Substitutions in a nanobody against a Kurthia zopfii phosphoribohydrolase

The target is cytokinin riboside 5'-monophosphate phosphoribohydrolase from Kurthia zopfii: MKFLEACILKSIAVFCGSRFGVNPLFKVKAVELGKKLAENNITLIYGGANVGIMGLIADTVLAEGGKVIGVMPKSLEEREITHENLSELYIVDTMHERKQKMMDLSDGFIVYPGGIGTMEEYFEVFTWNMIGIIDKPCVLLNIEDYYTNLGKFLEQMCEEGFLNEAAFDKSILTDSIDEAIKIVTK

The starting binder is a nanobody (VHH) of 125 residues: DVQLVESGGGSVQAGGSLRLSCAASGKTDSIKVMGWFRQAPGKEREGVAAGTRIYGRKYYADSVKGRFTVSLDNAENTVYLQMNSLKPEDTALYYCAARLTLKKGPLAPEKYDYWGQGTQVTVSS

Modelled complex:
Amino acid sequence: MKFLEACILKSIAVFCGSRFGVNPLFKVKAVELGKKLAENNITLIYGGANVGIMGLIADTVLAEGGKVIGVMPKSLEEREITHENLSELYIVDTMHERKQKMMDLSDGFIVYPGGIGTMEEYFEVFTWNMIGIIDKPCVLLNIEDYYTNLGKFLEQMCEEGFLNEAAFDKSILTDSIDEAIKIVTK
Amino acid sequence: DVQLVESGGGSVQAGGSLRLSCAASGKTDSIKVMGWFRQAPGKEREGVAAGTRIYGRKYYADSVKGRFTVSLDNAENTVYLQMNSLKPEDTALYYCAARLTLKKGPLAPEKYDYWGQGTQVTVSS
């Protein structure tokens, strides 16, 4: 979206992995996501690393002339290989502060295919939306059915009475990058 | 409101196959689960198979497991029932149903909000 907008510029967190995964579409779609974030004048908020999908998305947004803000905890600087060319970088003390800062900076969240850390971030945002601490859109980007089984487990939680329908309805899933961006920028 | 229209019923010999379809129209975005039910003469309506619309969890009555497959096409708002290895005891009027909740009992007829008119399946020896 290259039109001059009369309204607010958006910042979107992308939760994603420090690895690439084995399916080559994860890289292809990460590049597509990065390009579309830049095209829509959306600031990328992310973990600040230059490895795996994290680095690929950040590099893509920067190469397209977009803005990227990283949030890196001191305790992980040596392990995650901090990206050196970001628009802004926040150094925080702990992983808790990293997640809190990312949430504070972001108008919405896209959950890209990733590992346990990505899921931990998803469930924190989902829980905070569920109990009303935040009210910000969060979308699972279901590339190649990566999150289909997670969604089925959420349905099972509803069936067994551990998750109510109002909370379940906050679980949003799409395999379309355009739709994901549309949802999180409303 | 939701309207459901079944099709695909008919007669077939034992061991044969049929595929039922059910098209949903109206406020289809509110549907959480779609299911197939059947009623033989003199018997109560019973659950056959059901599927969740968004993530695709599937449920089957023990009597049809391994023989029937439920599937949903959200783009066409249609649920299907592929019935293989049909037996005379599968003879019944088959109903499509939709429910707006994910509560327990995906094969319980009393938990469904909208119903089709039914399509007859007859399996001869």
């Amino acid at each position: 979206m290259k039109f001059l907008e009369a309204c607010i510029l958006k910042s979107i967190a992308v939760f994603c992995g420090s690895r690439f995964g084995v399916n080559p579409l994860f890289k292809v779609k990460a590049v597509e996501l990065g390009k579309k974030l830049a095209e829509n004048n959306i600031t990328l908020i992310y973990g600040g690393a230059n490895v795996g999908i994290m680095g690929l998305i950040a590099d893509t947004v920067l190469a397209e002339g977009g803005k990227v803000i990283g949030v890196m905890p001191k305790s992980l600087e040596e392990r995650e290989i901090t990206h050196e060319n970001l628009s802004e970088l926040y150094i925080v003390d702990t992983m808790h502060e990293r997640k809190q800062k990312m949430m504070d900076l972001s108008d919405g969240f896209i959950v890209y295919p990733g590992g346990i850390g990505t899921m931990e971030e998803y469930f924190e945002v989902f829980t905070w939306n569920m109990i009303g601490i935040i009210d910000k859109p969060c979308v699972l980007l279901n590339i190649e059915d990566y999150y289909t089984n997670l969604g089925k487990f959420l349905e099972q939680m509803c069936e067994e009475g551990f998750l109510n329908e109002a909370a379940f309805d906050k679980s949003i899933l799409t395999d379309s990058i355009d739709e994901a961006i549309k949802i999180v920028t409303k | 409101d939701v309207q459901l229209v079944e099709s695909g019923g008919g007669s077939v010999q034992a061991g044969g196959s049929l595929r039922l379809s059910c098209a949903a129209s109206g406020k289809t975005d509110s549907i959480k689960v779609m299911g197939w039910f059947r009623q033989a003469p003199g018997k109560e309506r019973e659950g056959v198979a059901a599927g969740t619309r968004i993530y695709g969890r599937k449920y089957y009555a023990d009597s049809v497991k391994g023989r029937f497959t439920v599937s949903l096409d959200n783009a066409e708002n249609t649920v299907y029932l592929q019935m293989n290895s049909l037996k005379p005891e599968d003879t019944a009027l088959y109903y499509c149903a939709a429910r707006l909740t994910l509560k327990k009992g995906p094969l319980a007829p009393e938990k469904y909000d909208y119903w089709g008119q039914g399509t007859q399946v007859t399996v001869s020896s």

The site is a largely helical surface between target T148 and L173, where acidic E155, E159, E165 and D169 lie beside nonpolar C158, F168 and L173. The binder meets it with K32 in CDR1, T52, Y55, R57 and Y59 in CDR2, and L102 and K104 in CDR3. Numbering is sequential along each chain and follows no antibody scheme.

All structures and effects on binding here are computed estimates, not measurements. Each design changes the baseline, the best binder so far, which at first is the starting sequence.

Problem 1. Might the P106R variant be expected to bind the target more poorly?

Solution. Yes, poorer binding is expected. P106 in CDR3 only grazes target E159, and the arginine variant cannot be placed reliably on the target. So light a contact does not explain the loss, though proline's rigidity may help shape the loop.

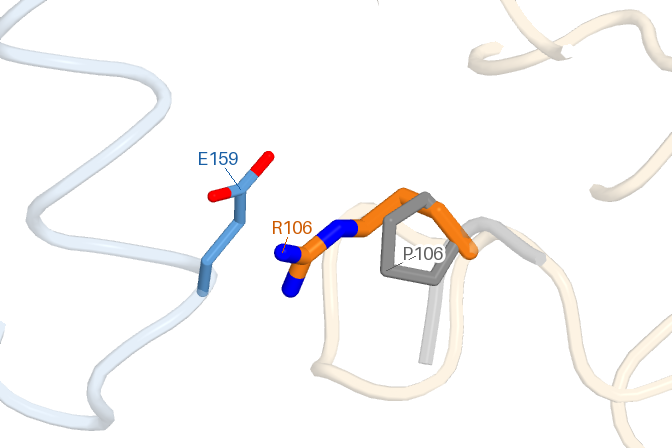
P106R near target E159, with the old side chain gray, the new one orange and the target residue blue. These views use one predicted model apiece and draw its polar contacts as dashes; some don't hold up in repeat predictions, and the text doesn't count them.

Problem 2. Can you tell whether L102N damages the interface?

Solution. Yes, binding is predicted to suffer. L102 in CDR3 rests against target C158 and F168, and its backbone hydrogen-bonds to E165. Asparagine yields no dependable complex, perhaps because a polar amide suits that nonpolar patch poorly.

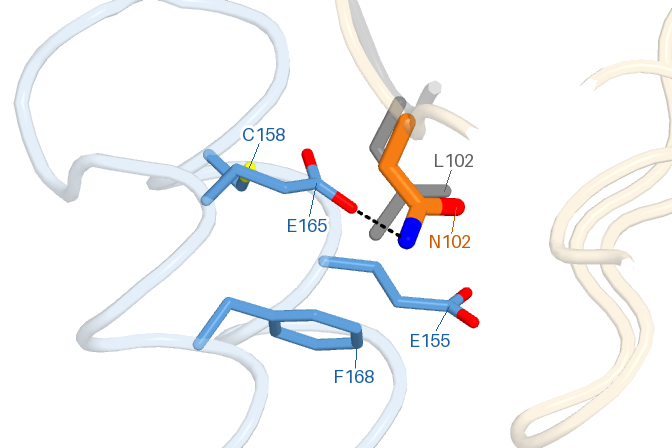
L102N with target E155, C158, E165 and F168.

Problem 3. Weaker or stronger: the binder with Y59V?

Solution. Weaker, by prediction. Y59 in CDR2 lies against target E159 and hydrogen-bonds to it. With valine the binder's position is uncertain, so the cause is unclear, but a purely hydrophobic side chain may be a poor neighbor for a carboxylate.

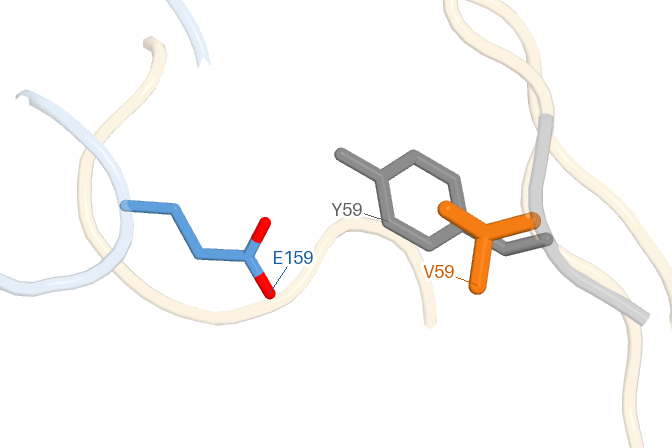
Y59V beside target E159.

Problem 4. Would you expect R57H to loosen the binder's hold?

Solution. Yes, the modelled hold loosens. R57 in CDR2 lies along target K152, E155 and Q156, hydrogen-bonds to Q156 and forms a salt bridge with E159. The histidine variant finds no convincing placement, and its rigid ring may fit awkwardly against this helix.

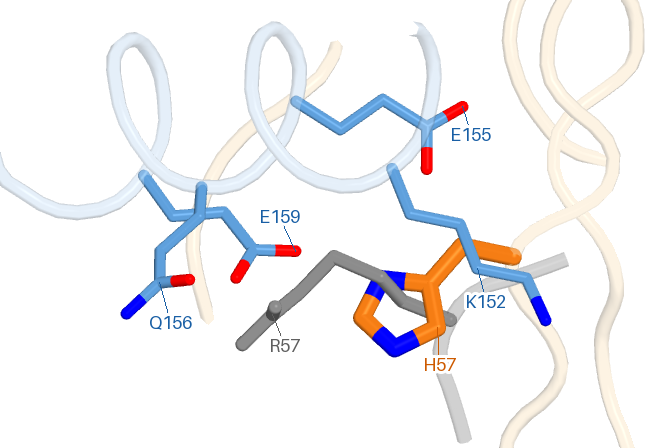
R57H with target K152, E155, Q156 and E159.

Problem 5. Might the R57E variant bind more poorly?

Solution. Yes, poorer binding is expected. Where arginine pairs with target E159, glutamate would bring a negative charge near both E155 and E159. Repulsion is plausible, although no trustworthy complex emerges to show it.

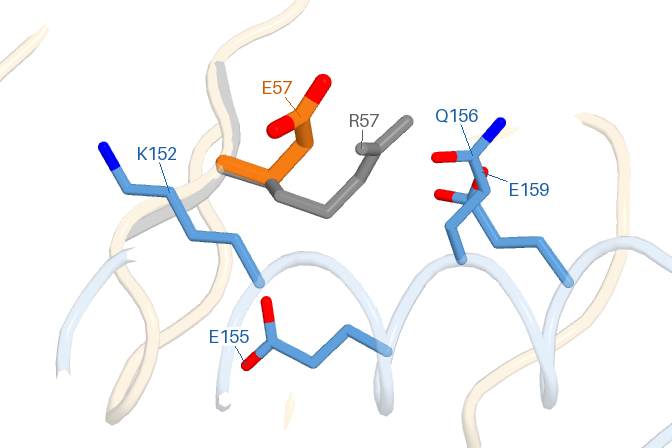
R57E laid onto the earlier design's pose, with target K152, E155, Q156 and E159.

Problem 6. Can you tell whether I54K damages the interface?

Solution. It is predicted to benefit binding. I54 in CDR2 only brushes target E155 and F168, whereas lysine lies against F168 and hydrogen-bonds to the backbone of S171. A long hydrocarbon stem with a polar tip seems to suit this spot, even though binder K32 loses its salt bridge with target E165. I54K joins the baseline.

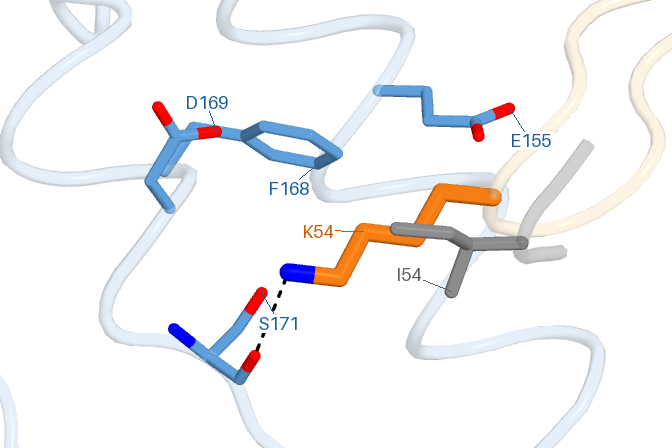
I54K with target E155, F168, D169 and S171.

Problem 7. Weaker or stronger: the baseline with Y59K?

Solution. Stronger, by prediction. Tyrosine's hydrogen bond and packing with target E159 disappear, and lysine makes no lasting contact, so the contacts do not explain the gain. General attraction to the acidic surface is one possibility. The baseline becomes I54K/Y59K.

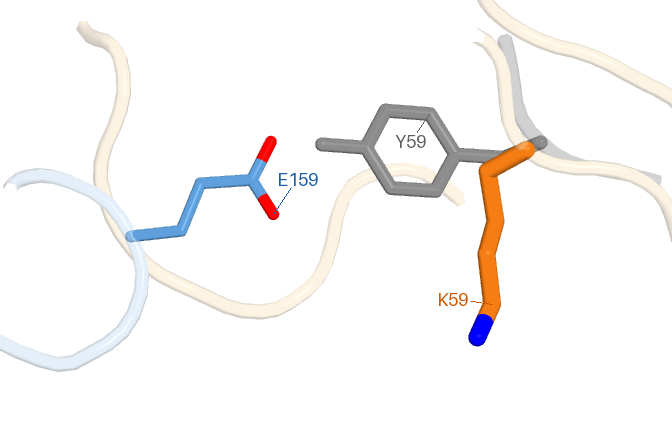
Y59K near target E159.

Problem 8. Would you expect Y55D to loosen the hold?

Solution. Yes, the modelled hold loosens greatly. Y55 in CDR2 nestles among target G151, K152, E155, F168 and L173. It hydrogen-bonds to the side chain and backbone of target S171, and through its own backbone to E155. Aspartate gives no reliable complex, probably being too short and too charged to replace the ring.

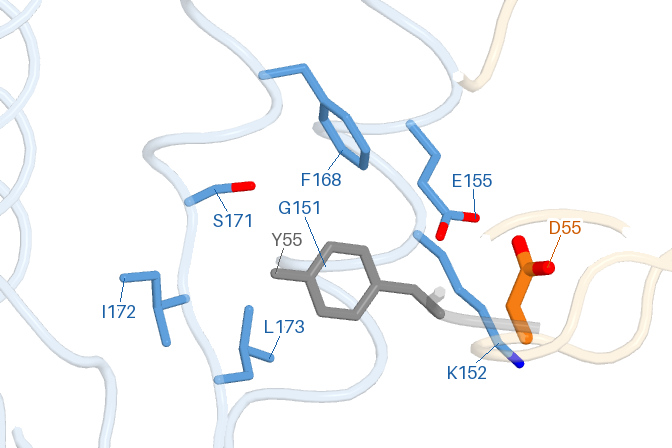
Y55D among target G151, K152, E155, F168, S171, I172 and L173.

Problem 9. Might the Y55H variant bind more poorly?

Solution. Yes, much poorer binding is expected, and the binder has no clear position on the target. Histidine is aromatic but smaller and more polar than tyrosine. It probably cannot both fill the space by target F168 and L173 and reach S171.

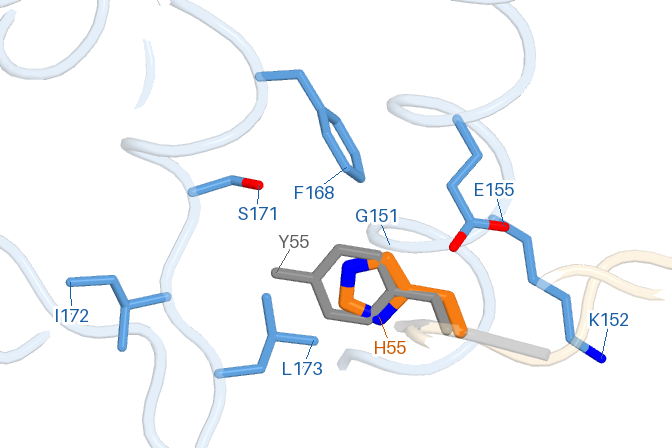
Y55H among target G151, K152, E155, F168, S171, I172 and L173.

Problem 10. Can you tell whether G56Y damages the interface?

Solution. Yes, binding is predicted to suffer. At this CDR2 position, glycine and tyrosine alike only skim target K152 and E155. Elsewhere, backbone hydrogen bonds from binder R57 to target E155 and from binder L102 to target E159 vanish, suggesting that the added side chain disturbs how the loops sit.

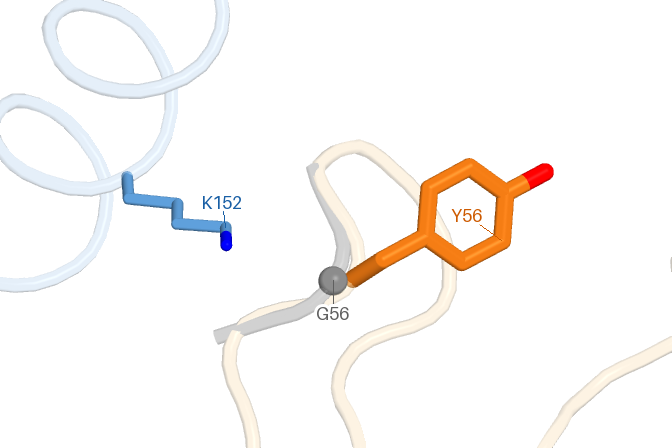
G56Y near target K152.

Problem 11. Weaker or stronger: the baseline with R57T?

Solution. Stronger, by prediction. Arginine's packing along target K152, E155 and Q156 goes, as does its salt bridge with E159. Threonine keeps the backbone hydrogen bond to target E155 and also bonds to it through its hydroxyl. A compact donor aimed at that glutamate appears to be worth more than the long, flexible charge. The baseline becomes I54K/R57T/Y59K.

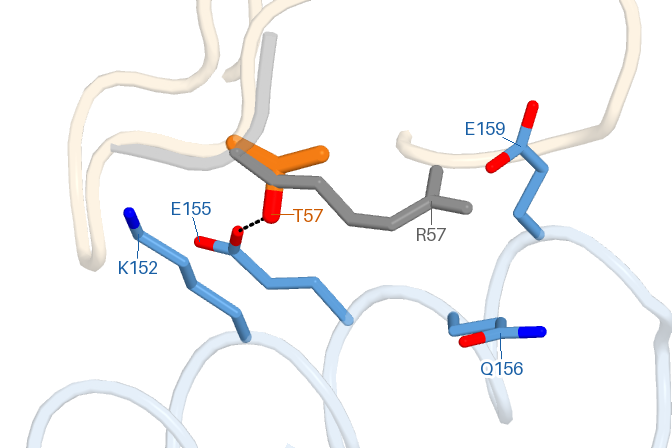
R57T with target K152, E155, Q156 and E159.

Problem 12. Would you expect T52P to loosen the hold?

Solution. Yes, the modelled hold loosens sharply. T52 in CDR2 sits against target E155 and hydrogen-bonds to it, while the proline variant has no credible placement. Proline cannot donate that bond and may also distort the backbone.

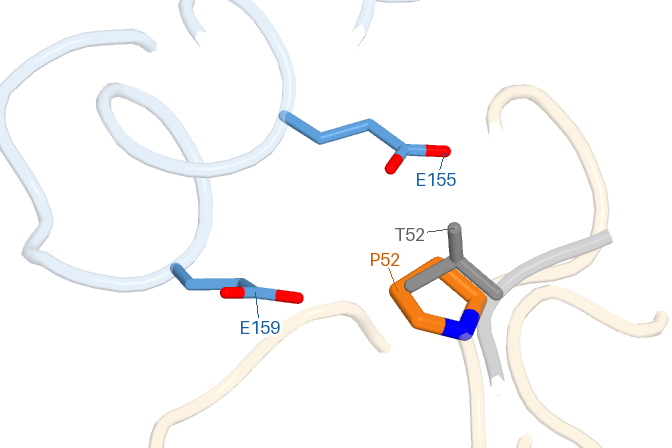
T52P with target E155 and E159.

Problem 13. Might the G56T variant bind more poorly?

Solution. Yes, poorer binding is expected. Like glycine, threonine hardly meets target K152 and E155. Binder Y55 loses its hydrogen bond to the backbone of target S171, and binder T57 its backbone bond to target E155. Glycine may permit a turn that positions both neighbors.

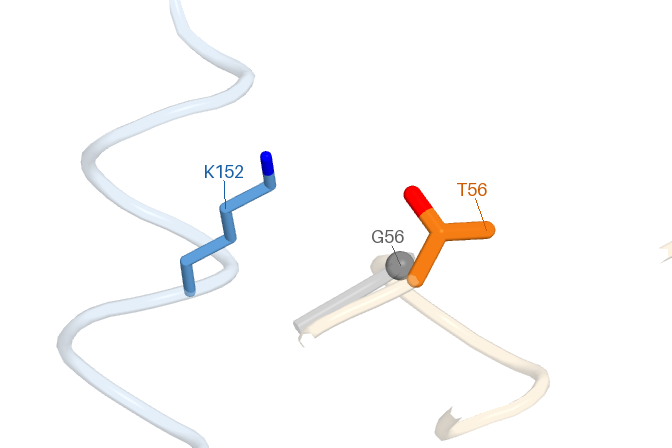
G56T near target K152.

Problem 14. Can you tell whether T52K damages the interface?

Solution. Yes, binding is predicted to suffer badly. Lysine still touches target E155 but trades the hydrogen bond for a salt bridge with E159. Binder K54 gains a bond to the backbone of target F168, and binder L102 now meets target E155. However, binder Y55 loses its packing and backbone bond with target E155, along with its bond to the S171 backbone. The new contacts apparently cannot make up for unsettling the tyrosine and losing threonine's bond.

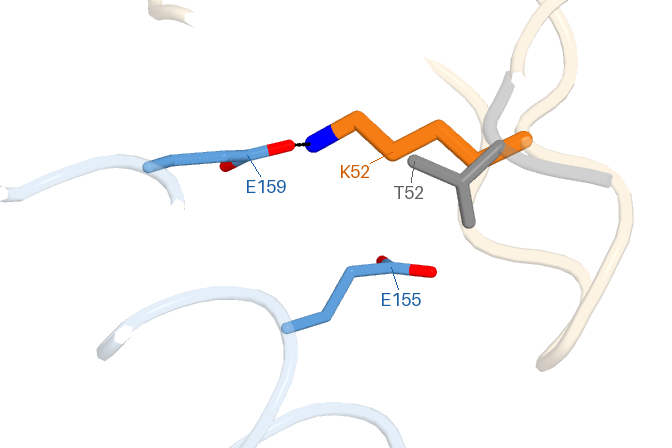
T52K with target E155 and E159.

Problem 15. Weaker or stronger: the baseline with G56V?

Solution. Much weaker, by prediction. Contact with target K152 and E155 stays marginal, and binder Y55 and T57 lose the same bonds as with G56T. This again suggests a need for glycine's backbone freedom, though the contacts do not show why valine costs more.

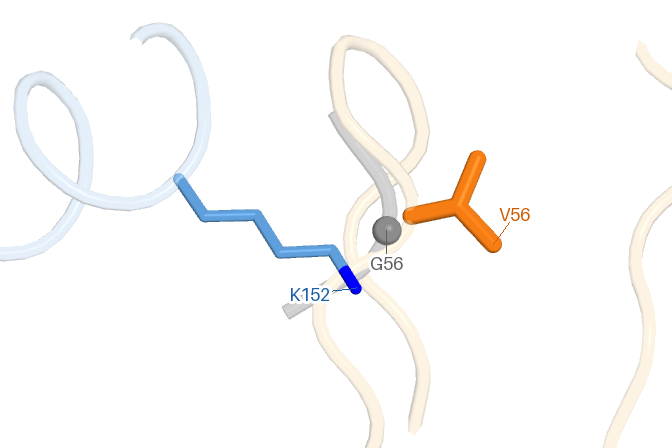
G56V near target K152.

Problem 16. Would you expect K104G to loosen the hold?

Solution. No, the modelled hold tightens. K104 in CDR3 leans on target E159 and E160 and forms a salt bridge with E160, while glycine keeps only the backbone-to-backbone hydrogen bond with E159. Meanwhile binder K32 regains its salt bridge with target E165, and binder L102 and K103 settle against target E165 and G161, respectively. Removing the side chain may let the loop seat more closely. K104G joins the baseline.

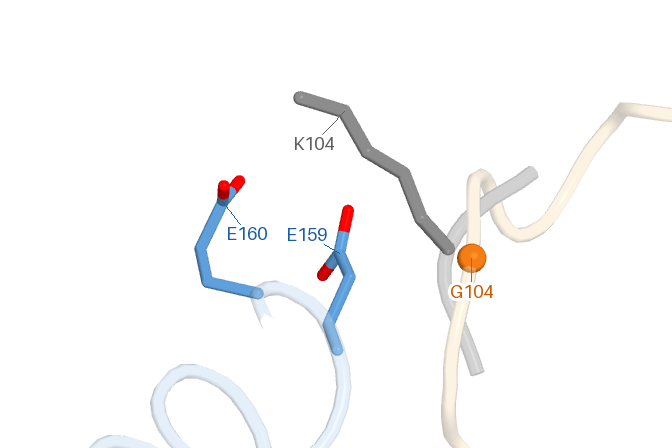
K104G with target E159 and E160.

Problem 17. Might the G105N variant bind more poorly?

Solution. No, similar binding is expected. Both residues at this CDR3 position merely graze target E159. Binder T101 gains a hydrogen bond to target E165 without evident benefit, and the baseline keeps glycine.

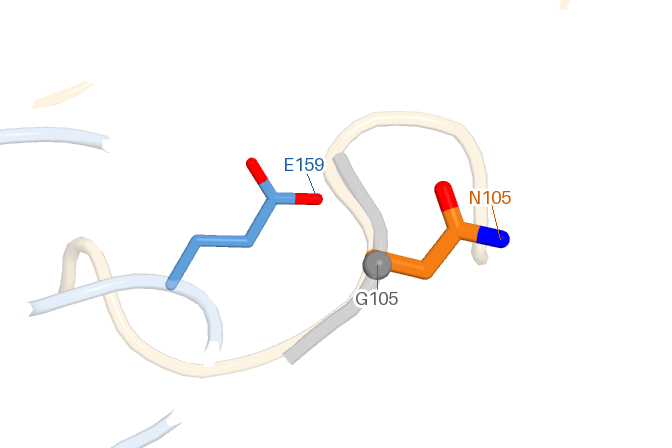
G105N near target E159.

Problem 18. Can you tell whether K103M damages the interface?

Solution. Binding is predicted to hold. Methionine rests against target G161 as lysine does, suggesting that charge matters little at this CDR3 position. Binder T101 again gains a bond to target E165, but the substitution is not carried forward.

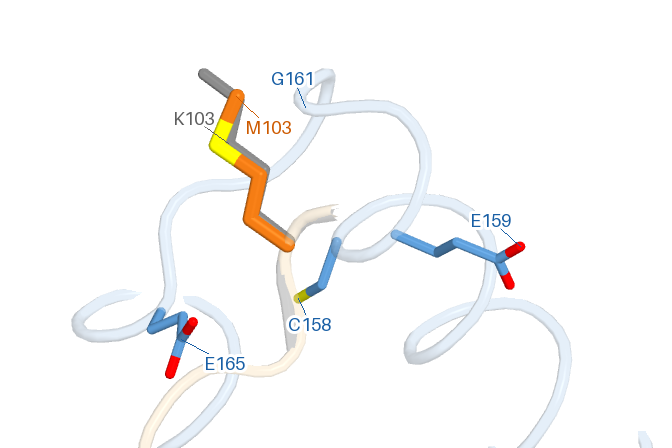
K103M with target C158, E159, G161 and E165.

The best design overall is I54K/R57T/Y59K/K104G, which has a confidently modelled interface and is predicted to bind far better than the start: DVQLVESGGGSVQAGGSLRLSCAASGKTDSIKVMGWFRQAPGKEREGVAAGTRKYGTKKYADSVKGRFTVSLDNAENTVYLQMNSLKPEDTALYYCAARLTLKGGPLAPEKYDYWGQGTQVTVSS

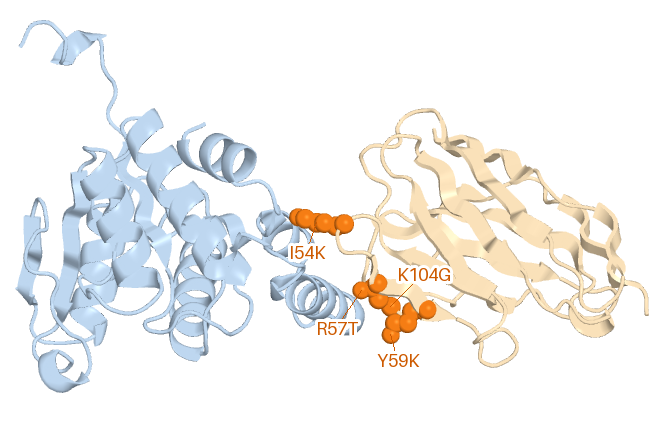
The whole final complex, with the target pale blue, the binder pale orange and the side chains that differ from the start as orange spheres.

The predictions favor a binder whose CDR2 fits closely around target E155 and F168. That means small hydrogen-bonding threonines at binder positions 52 and 57, a long lysine at 54 that reaches target S171, tyrosine at 55 for both packing and hydrogen bonds, and glycine at 56. Lysine is favored at 59 despite having no steady partner.

Beyond CDR2, they favor a nonpolar leucine at binder position 102 against target C158 and F168, glycine at 104 and proline at 106, while 103 and 105 tolerate the substitutions tried. Binder K32, though never varied, pairs its positive charge with target E165 and D169.

They disfavor smaller polar residues at binder position 55, added side chains at 56, histidine or glutamate at 57, valine at 59, asparagine at 102 and proline at 52. Although the site is acidic, positive charge is no general remedy: lysine at 52 and arginine at 106 both weaken predicted binding, and the favored residues at 57 and 104 each give up a salt bridge.